# Antibody contacts on the ArnR1-like winged helix domain from Nitrosotenuis

The target, an ArnR1-like winged helix-turn-helix domain-containing protein from Nitrosotenuis, has a single tryptophan, and it lies in the middle of the site described here. A broad aromatic surface like this offers a binder a large nonpolar area, but charged residues surround it, so a good partner has to satisfy both.

Target sequence: MKIENKRQKSRTAARRIDTEVVKRIITILHDDGNEKKTKISLKAHLSYDKCLSYLEWLELMGLIRKENDDQDSELINLTEKGNELYLKYSEDRNSITIEDS

The binder is an antibody Fv with a heavy chain (HC) and a light chain (LC), each numbered sequentially from its first residue.

Starting binder sequence: VH: QVQLVQSGAEVKKPGASVKVSCKASGYISKDHEIHWVRQAPGQRLEWMGWIKPKEGEIRYSQKFQDRVTITRDTSTTTAYMELSSLRSEDTAVYYCALGMWVDLILFIAIWGQGTMVTVSS VL: DIVMTQSPDSLAVSLGERATINCKSSQSFLKGDGAPLLFAWYQQKPGQPPNLLIYWIFILSSGVPDRFSGSGSGTDFTLTISSLQAEDVAVYYCHQNNTGSSTFGGGTKVEIK

Predicted structure:
Amino acid sequence: MKIENKRQKSRTAARRIDTEVVKRIITILHDDGNEKKTKISLKAHLSYDKCLSYLEWLELMGLIRKENDDQDSELINLTEKGNELYLKYSEDRNSITIEDS
Amino acid sequence: QVQLVQSGAEVKKPGASVKVSCKASGYISKDHEIHWVRQAPGQRLEWMGWIKPKEGEIRYSQKFQDRVTITRDTSTTTAYMELSSLRSEDTAVYYCALGMWVDLILFIAIWGQGTMVTVSS
Amino acid sequence: DIVMTQSPDSLAVSLGERATINCKSSQSFLKGDGAPLLFAWYQQKPGQPPNLLIYWIFILSSGVPDRFSGSGSGTDFTLTISSLQAEDVAVYYCHQNNTGSSTFGGGTKVEIK
């Protein structure tokens, strides 16, 4: 239907997720702020196509947004929801590490 | 792997109470939630509430809040659900389920085996 | 509380054919504020507890075959089984866990025609 057409038009979002990849992308955007897709791909050690697949999924989840700069380049930024998830990851990571030992 | 093991089946009379246990084995973080969900024979899943077994924070469904008490034992990582003033309509399988923190996002991934509670005169 | 409405209540599909299940939420999950959208599909086979099938609307849980797919946004969500197999006979539930309260849909029973 309309929602399905939207997804198909935007290249198929990831259907299986490596959560370490998600963590890397979220961390890059939190630490660096707005970034171009190519730079995110390089910093996250992903092929460009794989990076786009994850970014599509992250956008559908409302965790990132796309913005244009003055030169009409597309930049990726975390949403408020995306930042909340980053903060949650930081808290839980510390807790998990302590209790696993 | 985290596993949830529930206490055995119960038969109760109307007006009594039942207390079902759910023991978590494996690692549980402070943000993990143990949910209670019941299912009467041939009926839909009904969420009853959750507890964070490490912190003790609790949330109840509006439908059950007057009759359900959820508690925990931090030393054994066990949650309990007690349903009072039992009626025949409370005959159901009662499940506990773990809301796991998997990387960045919390979702329910692990279910206990279920506890059949039969309420009959 | 968020209400999750599934349709149809039951569905009979021939082996190898497509099965489609719809779920509507009373509130939108896209561009939401507050807690993350935790939308999932569960499969419950007779005599078993529910099993996580799809989470985050689209993502297949480990071990779930590729014939299953999730789609949707806003208030409208769909579970599709592209080629129904005998082992797919089950009741399917949509689920959300937004804002600390959990809600299941009413379920859709999938049977072989």
């Amino acid at each position: 239907m309309k929602i399905e057409n939207k997804r198909q038009k935007s290249r198929t979002a990831a259907r299986r997720i490596d959560t370490e990849v998600v963590k890397r992308i979220i961390t890059i955007l939190h630490d660096d702020g707005n970034e171009k897709k190519t730079k995110i791909s390089l910093k996250a050690h992903l092929s460009y196509d794989k990076c786009l697949s994850y970014l599509e999924w992250l956008e559908l989840m409302g965790l990132i947004r796309k913005e244009n700069d003055d030169q009409d380049s597309e930049l990726i930024n975390l949403t408020e929801k995306g930042n909340e998830l980053y903060l949650k990851y930081s808290e839980d990571r510390n807790s998990i590490t302590i209790e696993d030992s | 792997q985290v596993q949830l093991v529930q206490s055995g089946a119960e038969v109760k009379k109307p007006g009594a109470s039942v207390k079902v246990s759910c023991k978590a084995s494996g690692y549980i973080s402070k943000d993990h939630e143990i949910h209670w969900v019941r299912q009467a024979p041939g009926q839909r899943l009904e969420w009853m509430g959750w507890i964070k077994p490490k912190e003790g924070e609790i949330r109840y469904s509006q439908k059950f809040q007057d009759r359900v008490t959820i508690t925990r034992d931090t030393s054994t990582t066990t949650a309990y659900m007690e349903l009072s003033s039992l009626r025949s309509e409370d005959t159901a399988v009662y499940y506990c389920a773990l809301g796991m923190w998997v990387d960045l996002i919390l979702f329910i991934a692990i279910w206990g085996q279920g506890t059949m509670v039969t309420v009959s005169s | 509380d968020i209400v999750m409405t599934q349709s149809p209540d039951s569905l009979a599909v021939s082996l190898g054919e497509r099965a489609t299940i719809n779920c509507k939420s009373s509130q939108s999950f896209l561009k939401g504020d507050g807690a993350p959208l935790l939308f999932a599909w569960y499969q419950q086979k007779p005599g078993q507890p529910p099993n996580l099938l799809i989470y985050w609307i689209f993502i297949l849980s480990s071990g779930v075959p590729d014939r299953f797919s999730g789609s949707g946004s806003g208030t409208d969500f769909t579970l599709t089984i592209s080629s129904l197999q005998a082992e797919d006979v089950a009741v399917y539930y949509c689920h959300q866990n937004n804002t600390g309260s959990s809600t299941f849909g009413g379920g859709t029973k999938v049977e072989i025609k």

The tryptophan is target W57. Beside it on the helices are target L60 and M61, with target L63 in the loop that follows. Target R15 and R16 form a positive edge on one side, while target K81, E84, L85 and K88 line another helix. In the starting model, LC CDR-L2 covers W57 and the arginines, and HC CDR-H1 and CDR-H3 reach toward K88 and D92.

Nothing here was measured in a laboratory: the structures and the binding effects are all computational predictions.

## The charged rim: K88, D92 and the arginine edge

Round 1 combines three mutations: S to A at HC position 29, D to S at HC position 31, and L to Y at LC position 60. The modelled interface deteriorates, and the parent sequence stays as it was. Before the change, HC S29 hydrogen-bonds to target D92, HC D31 forms a salt bridge with target K88, and LC L60 lies over target R16 while its backbone pairs with that of R15. The new model places none of the three replacements reliably. Losing the negative charge opposite K88 may contribute, but the three effects cannot be separated.

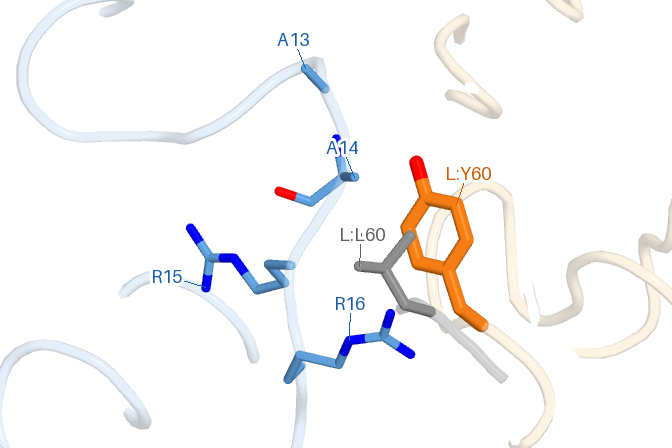
Close-up of L to Y at LC position 60 near target A13, A14, R15 and R16, with the old side chain gray, the new one orange and the target's residues blue. Only one of the repeated predictions is pictured each time, with dashes for its possible hydrogen bonds; the description keeps to bonds found in a majority of the models.

Round 2 joins I to A at HC position 28, S to R at HC position 29 and F to D at LC position 29. Again the modelled interface deteriorates, and none of these mutations is kept. Only HC S29 has a clear partner beforehand, its hydrogen bond to target D92; HC I28 and LC F29 have no lasting contact. An arginine near D92 looks reasonable on charge alone, yet the new side chains cannot be placed with confidence. The contacts therefore leave the result unexplained.

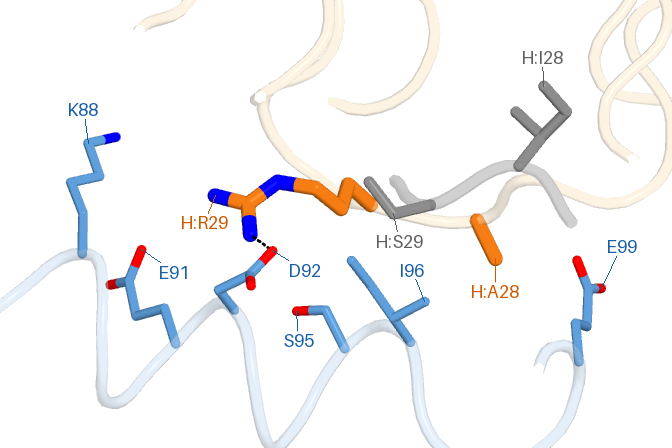
Close-up of S to R at HC position 29 and I to A at HC position 28, near target K88, E91, D92, S95, I96 and E99.

Round 3 makes one mutation in CDR-H3, W to H at HC position 101. The modelled interface holds level, so the parent sequence is retained. The tryptophan lies against target K88 and D92 and hydrogen-bonds to D92; the smaller histidine keeps no lasting contact. The binder also settles differently, and HC L104 now reaches target L63. That new nonpolar contact may offset what the tryptophan gave up.

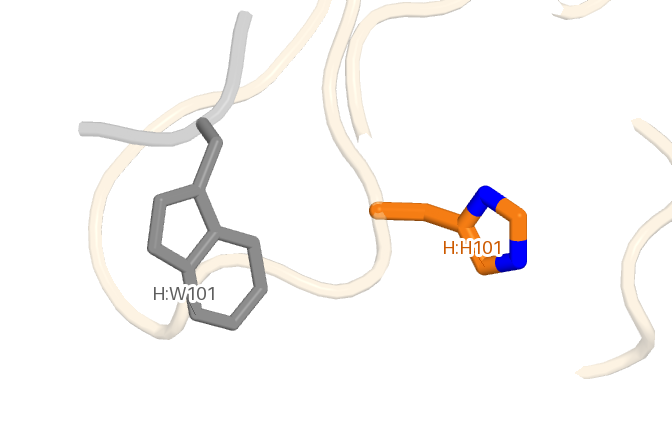
Close-up of W to H at HC position 101, with the old binder laid onto the new pose and no target residue close enough to be drawn.

Round 4 returns to the tryptophan and tests Y to H at HC position 27, S to Y at HC position 29 and W to R at HC position 101. The modelled interface deteriorates, and all three are dropped. In the parent sequence, HC Y27 hydrogen-bonds to target S95, HC S29 hydrogen-bonds to D92, and HC W101 touches both K88 and D92. An arginine at position 101 would meet one like charge and one opposite charge there, so charge gives no clear verdict. With no dependable placement for the new residues, the cause stays open.

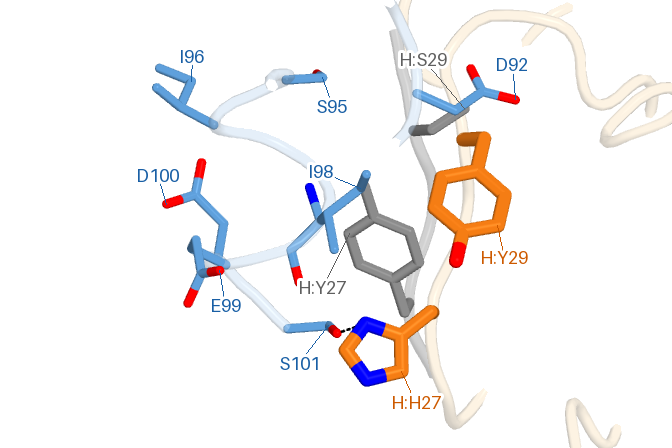
Close-up of Y to H at HC position 27 and S to Y at HC position 29, near target D92, S95, I96, I98, E99, D100 and S101.

## CDR-H3 over the helices, CDR-L2 over the loop

Round 5 brings together W to H at HC position 101, D to G at HC position 103 and F to T at LC position 58. The modelled interface improves, and all three mutations enter the parent sequence. HC H101 now only grazes target N94, and HC G103 gives up the aspartate's contact with target T19. On the light chain, F58 had rested on target L60; the threonine side chain instead hydrogen-bonds to the backbone of target A14. The whole pose moves, bringing HC L104 against E84 and LC I57 against L60, while the backbone of LC W56 hydrogen-bonds to W57. A small polar side chain probably suits the loop at A14, though the gain belongs to the group.

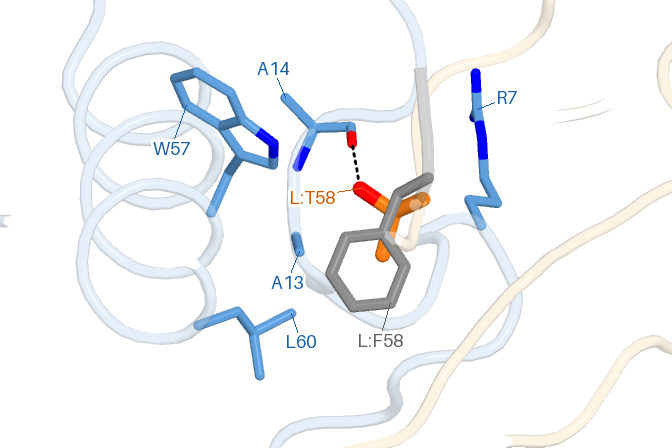
Close-up of F to T at LC position 58, near target R7, A13, A14, W57 and L60.

Round 6 changes D to H at HC position 31 alone. The modelled interface deteriorates, and the aspartate stays. In this parent sequence HC D31 sits near target D92, a like charge, and the histidine makes only slight contact there. Relieving that repulsion might have been expected to help. Elsewhere, however, HC I105 and LC I57 both lose target M61, and HC L104 trades E84 for L85. The lost nonpolar contact with M61 is a likely reason for the decline.

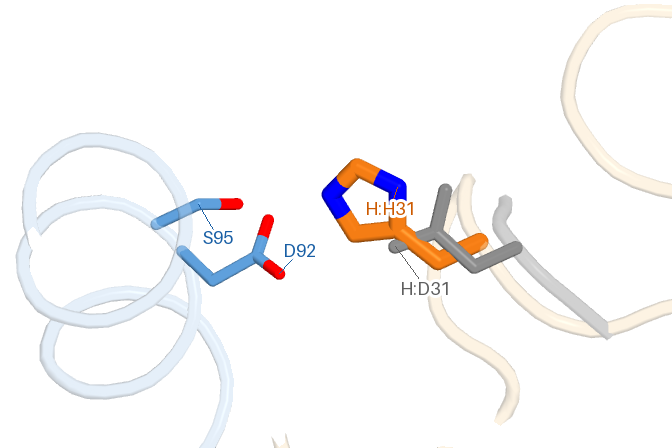
Close-up of D to H at HC position 31, near target D92 and S95.

Round 7 tries S to G at HC position 29 by itself. The modelled interface is essentially unchanged, and the parent sequence carries on without the mutation. Neither residue has a lasting target contact in this pose, which fits the flat result. HC L104 again moves from E84 to L85, with no visible benefit.

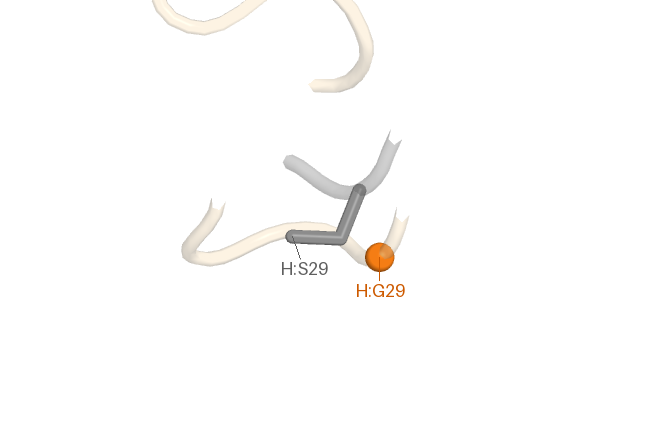
Close-up of S to G at HC position 29, with no target residue close enough to be drawn.

Round 8 repeats S to G at HC position 29 and adds L to I at HC position 104 and I to F at HC position 105. The modelled interface improves, and all three are carried forward. HC I104 touches target K81 as well as E84, and HC F105 covers L63 in addition to M61. Against this, LC I59 loses A14 and the backbone of LC V64 loses its hydrogen bond to R16. The larger aromatic ring at 105 plausibly suits this nonpolar patch, but positions 104 and 105 are not tested separately.

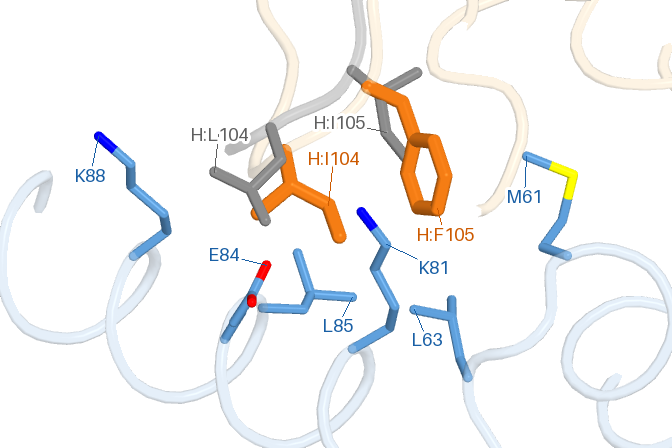
Close-up of L to I at HC position 104 and I to F at HC position 105, near target M61, L63, K81, E84, L85 and K88.

Round 9 is a single mutation, M to I at HC position 100. The modelled interface improves, and isoleucine joins the parent sequence. Neither side chain has a lasting target contact of its own. Its neighbors do the visible work: HC I104 gains L85, and HC F105 gains both W57 and L85. The benefit therefore appears to be indirect, through the rest of CDR-H3.

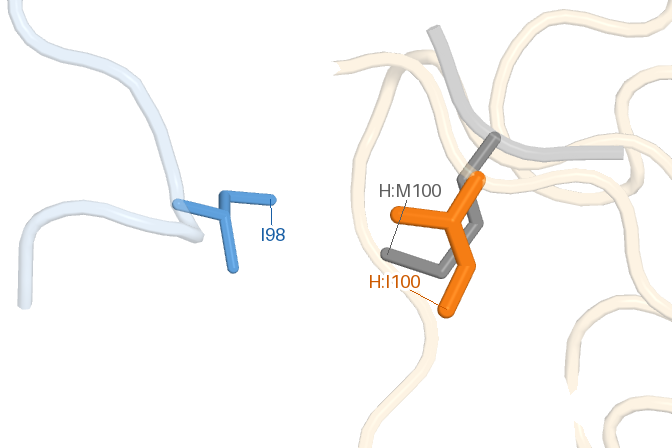
Close-up of M to I at HC position 100, near target I98.

## The shared pocket around M61 and W57

Round 10 combines D to H at HC position 31, F to V at HC position 107 and S to N at LC position 61. The modelled interface deteriorates, and none is adopted. The two heavy-chain positions have no lasting contact before or after, and LC N61 only brushes target R16. The pose shifts, costing HC I104 its contact with K81 and LC F29 and L30 theirs with M61. Less nonpolar cover over M61 may explain the decline, but no single mutation can be blamed.

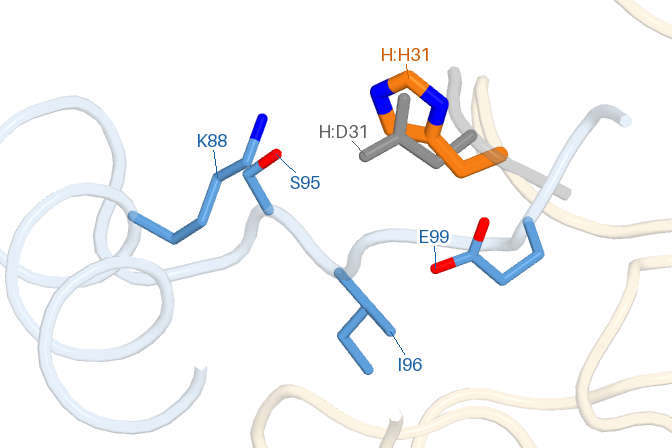
Close-up of D to H at HC position 31, near target K88, S95, I96 and E99.

Round 11 tests D to H at HC position 31, I to L at LC position 57 and G to L at LC position 100. The modelled interface deteriorates sharply, and the parent sequence stands. LC L57 still covers target L60 and M61 just as the isoleucine did, LC L100 touches nothing, and HC H31 only skims D92, S95 and E99. The losses lie elsewhere: HC F105 leaves W57, HC I104 leaves K81 and LC F29 leaves M61. The local contacts do not explain so large a drop.

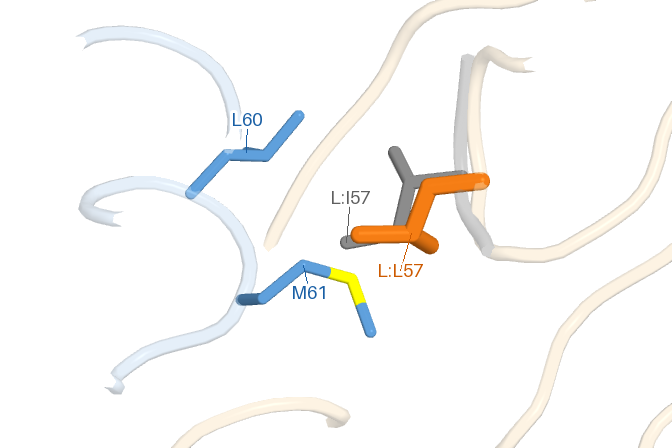
Close-up of I to L at LC position 57, near target L60 and M61.

Round 12 pairs I to L at LC position 57 with V to I at HC position 102 and S to N at LC position 61. The modelled interface deteriorates sharply once more, and all three are set aside. HC I102 gains a firmer contact with target T19, yet LC L57 now keeps only L60. HC F105 loses W57, and LC F29 and L30 lose M61. Reduced nonpolar contact at the center is a plausible reason, with the responsible mutation unresolved.

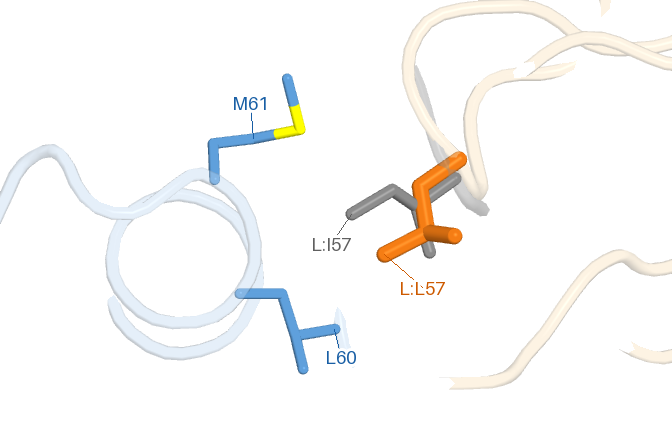
Close-up of I to L at LC position 57, near target L60 and M61, from the round that also changes HC position 102 and LC position 61.

Round 13 isolates V to I at HC position 102. The modelled interface deteriorates, and valine remains. The isoleucine rests against T19, where valine made only a glancing contact, and no other contact changes. The extra contact brings no predicted benefit, and the contacts do not show why.

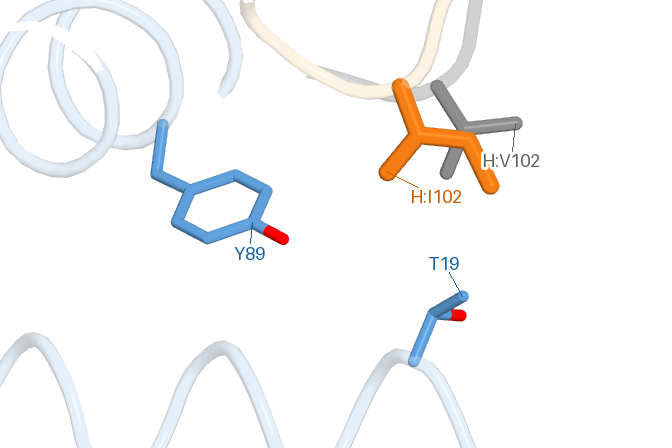
Close-up of V to I at HC position 102, near target T19 and Y89.

Round 14 replaces L with R at LC position 37, in CDR-L1. The modelled interface deteriorates sharply, and leucine is kept. The leucine lies against target M61 and K81; the arginine holds neither. The pose shifts, and HC F105 also loses W57 and L85. A positive side chain is probably a poor match for nonpolar M61 beside positive K81.

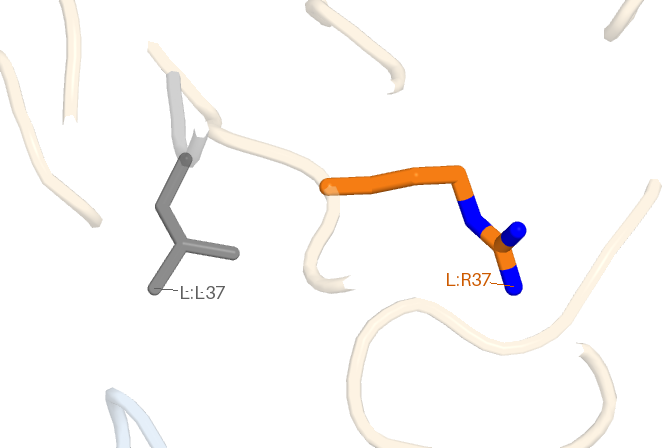
Close-up of L to R at LC position 37, with the old binder laid onto the new pose and no target residue close enough to be drawn.

Round 15 makes the small change A to G at HC position 109. The modelled interface deteriorates sharply, and alanine stays. Neither residue touches the target. Even so, HC I104 loses L85, HC F105 loses W57 and LC F29 loses M61. The effect seems indirect, and the contacts do not reveal how it arises.

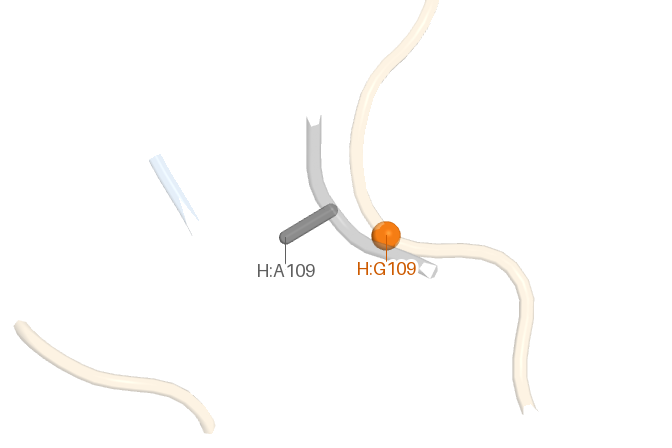
Close-up of A to G at HC position 109, with no target residue close enough to be drawn.

Round 16 joins F to Y at HC position 105, G to Y at LC position 34 and L to Q at LC position 37. The modelled interface deteriorates sharply, and the parent sequence is unchanged. HC Y105 hydrogen-bonds to the backbone of M61 and still covers M61 and L63, but it gives up W57 and L85. LC Y34 only grazes K81, and LC Q37 loses M61 and K81 altogether. Adding polarity in this nonpolar pocket probably costs more than the new hydrogen bond returns, although the three mutations remain entangled.

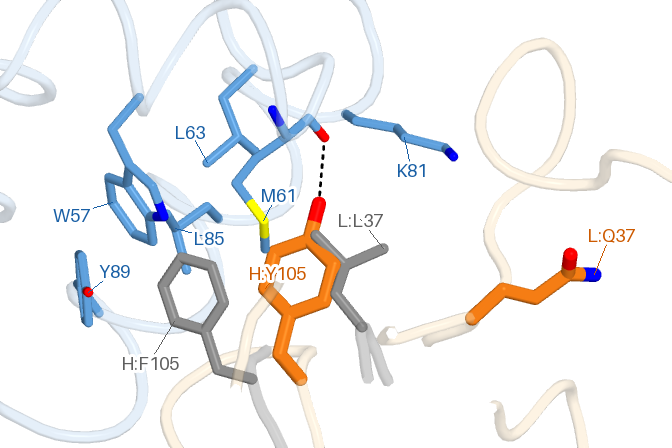
Close-up of F to Y at HC position 105 and L to Q at LC position 37, near target W57, M61, L63, K81, L85 and Y89.

The best design overall is the parent sequence that emerges from round 9. Its modelled interface is far better than the starting one, with moderate confidence in the predicted contacts.

Final binder sequence: VH: QVQLVQSGAEVKKPGASVKVSCKASGYIGKDHEIHWVRQAPGQRLEWMGWIKPKEGEIRYSQKFQDRVTITRDTSTTTAYMELSSLRSEDTAVYYCALGIHVGIFLFIAIWGQGTMVTVSS VL: DIVMTQSPDSLAVSLGERATINCKSSQSFLKGDGAPLLFAWYQQKPGQPPNLLIYWITILSSGVPDRFSGSGSGTDFTLTISSLQAEDVAVYYCHQNNTGSSTFGGGTKVEIK

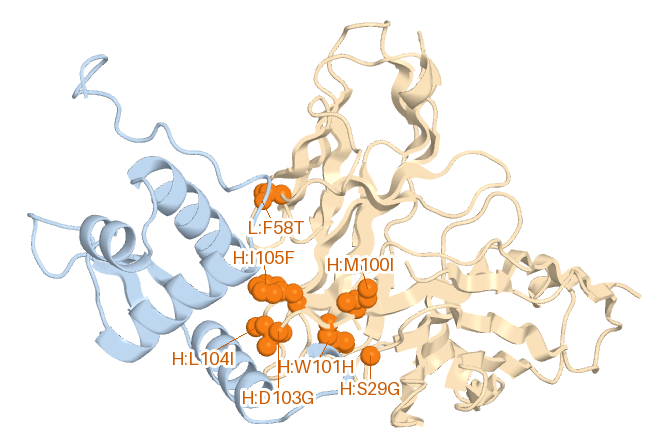
The whole final complex, with the target pale blue, the binder pale orange and the side chains that differ from the start shown as orange spheres.

## What this target wants from a binder

The predictions favor a nonpolar center. HC position 105 carries much of it: phenylalanine covers W57, M61, L63 and L85, and the one round with tyrosine there fares far worse, though in company. LC position 37 should stay nonpolar against M61 and K81; arginine alone is sharply unfavorable, and glutamine appears only in a losing group. Isoleucine at HC position 104 and at LC position 57 fits the surrounding surface, with the caveat that neither is tested alone.

At the loop edge, threonine at LC position 58 offers a hydrogen bond to the backbone of A14, and LC D66 forms a salt bridge with R16. The first arrives within a successful group, and the second is never varied.

Positions without direct contact also matter. The predictions favor isoleucine at HC position 100, valine at 102 and alanine at 109, each supported by a single-mutation round. Aspartate at HC position 31 is best left alone, since histidine by itself is unfavorable and every group that changes it also loses ground. HC position 29 tolerates glycine, and HC position 101 tolerates histidine, so the starting contacts with D92 seem dispensable.

The main thing to avoid is polarity or charge facing M61. A new contact at the rim is also weak evidence of progress if W57, M61 or L85 loses cover in exchange.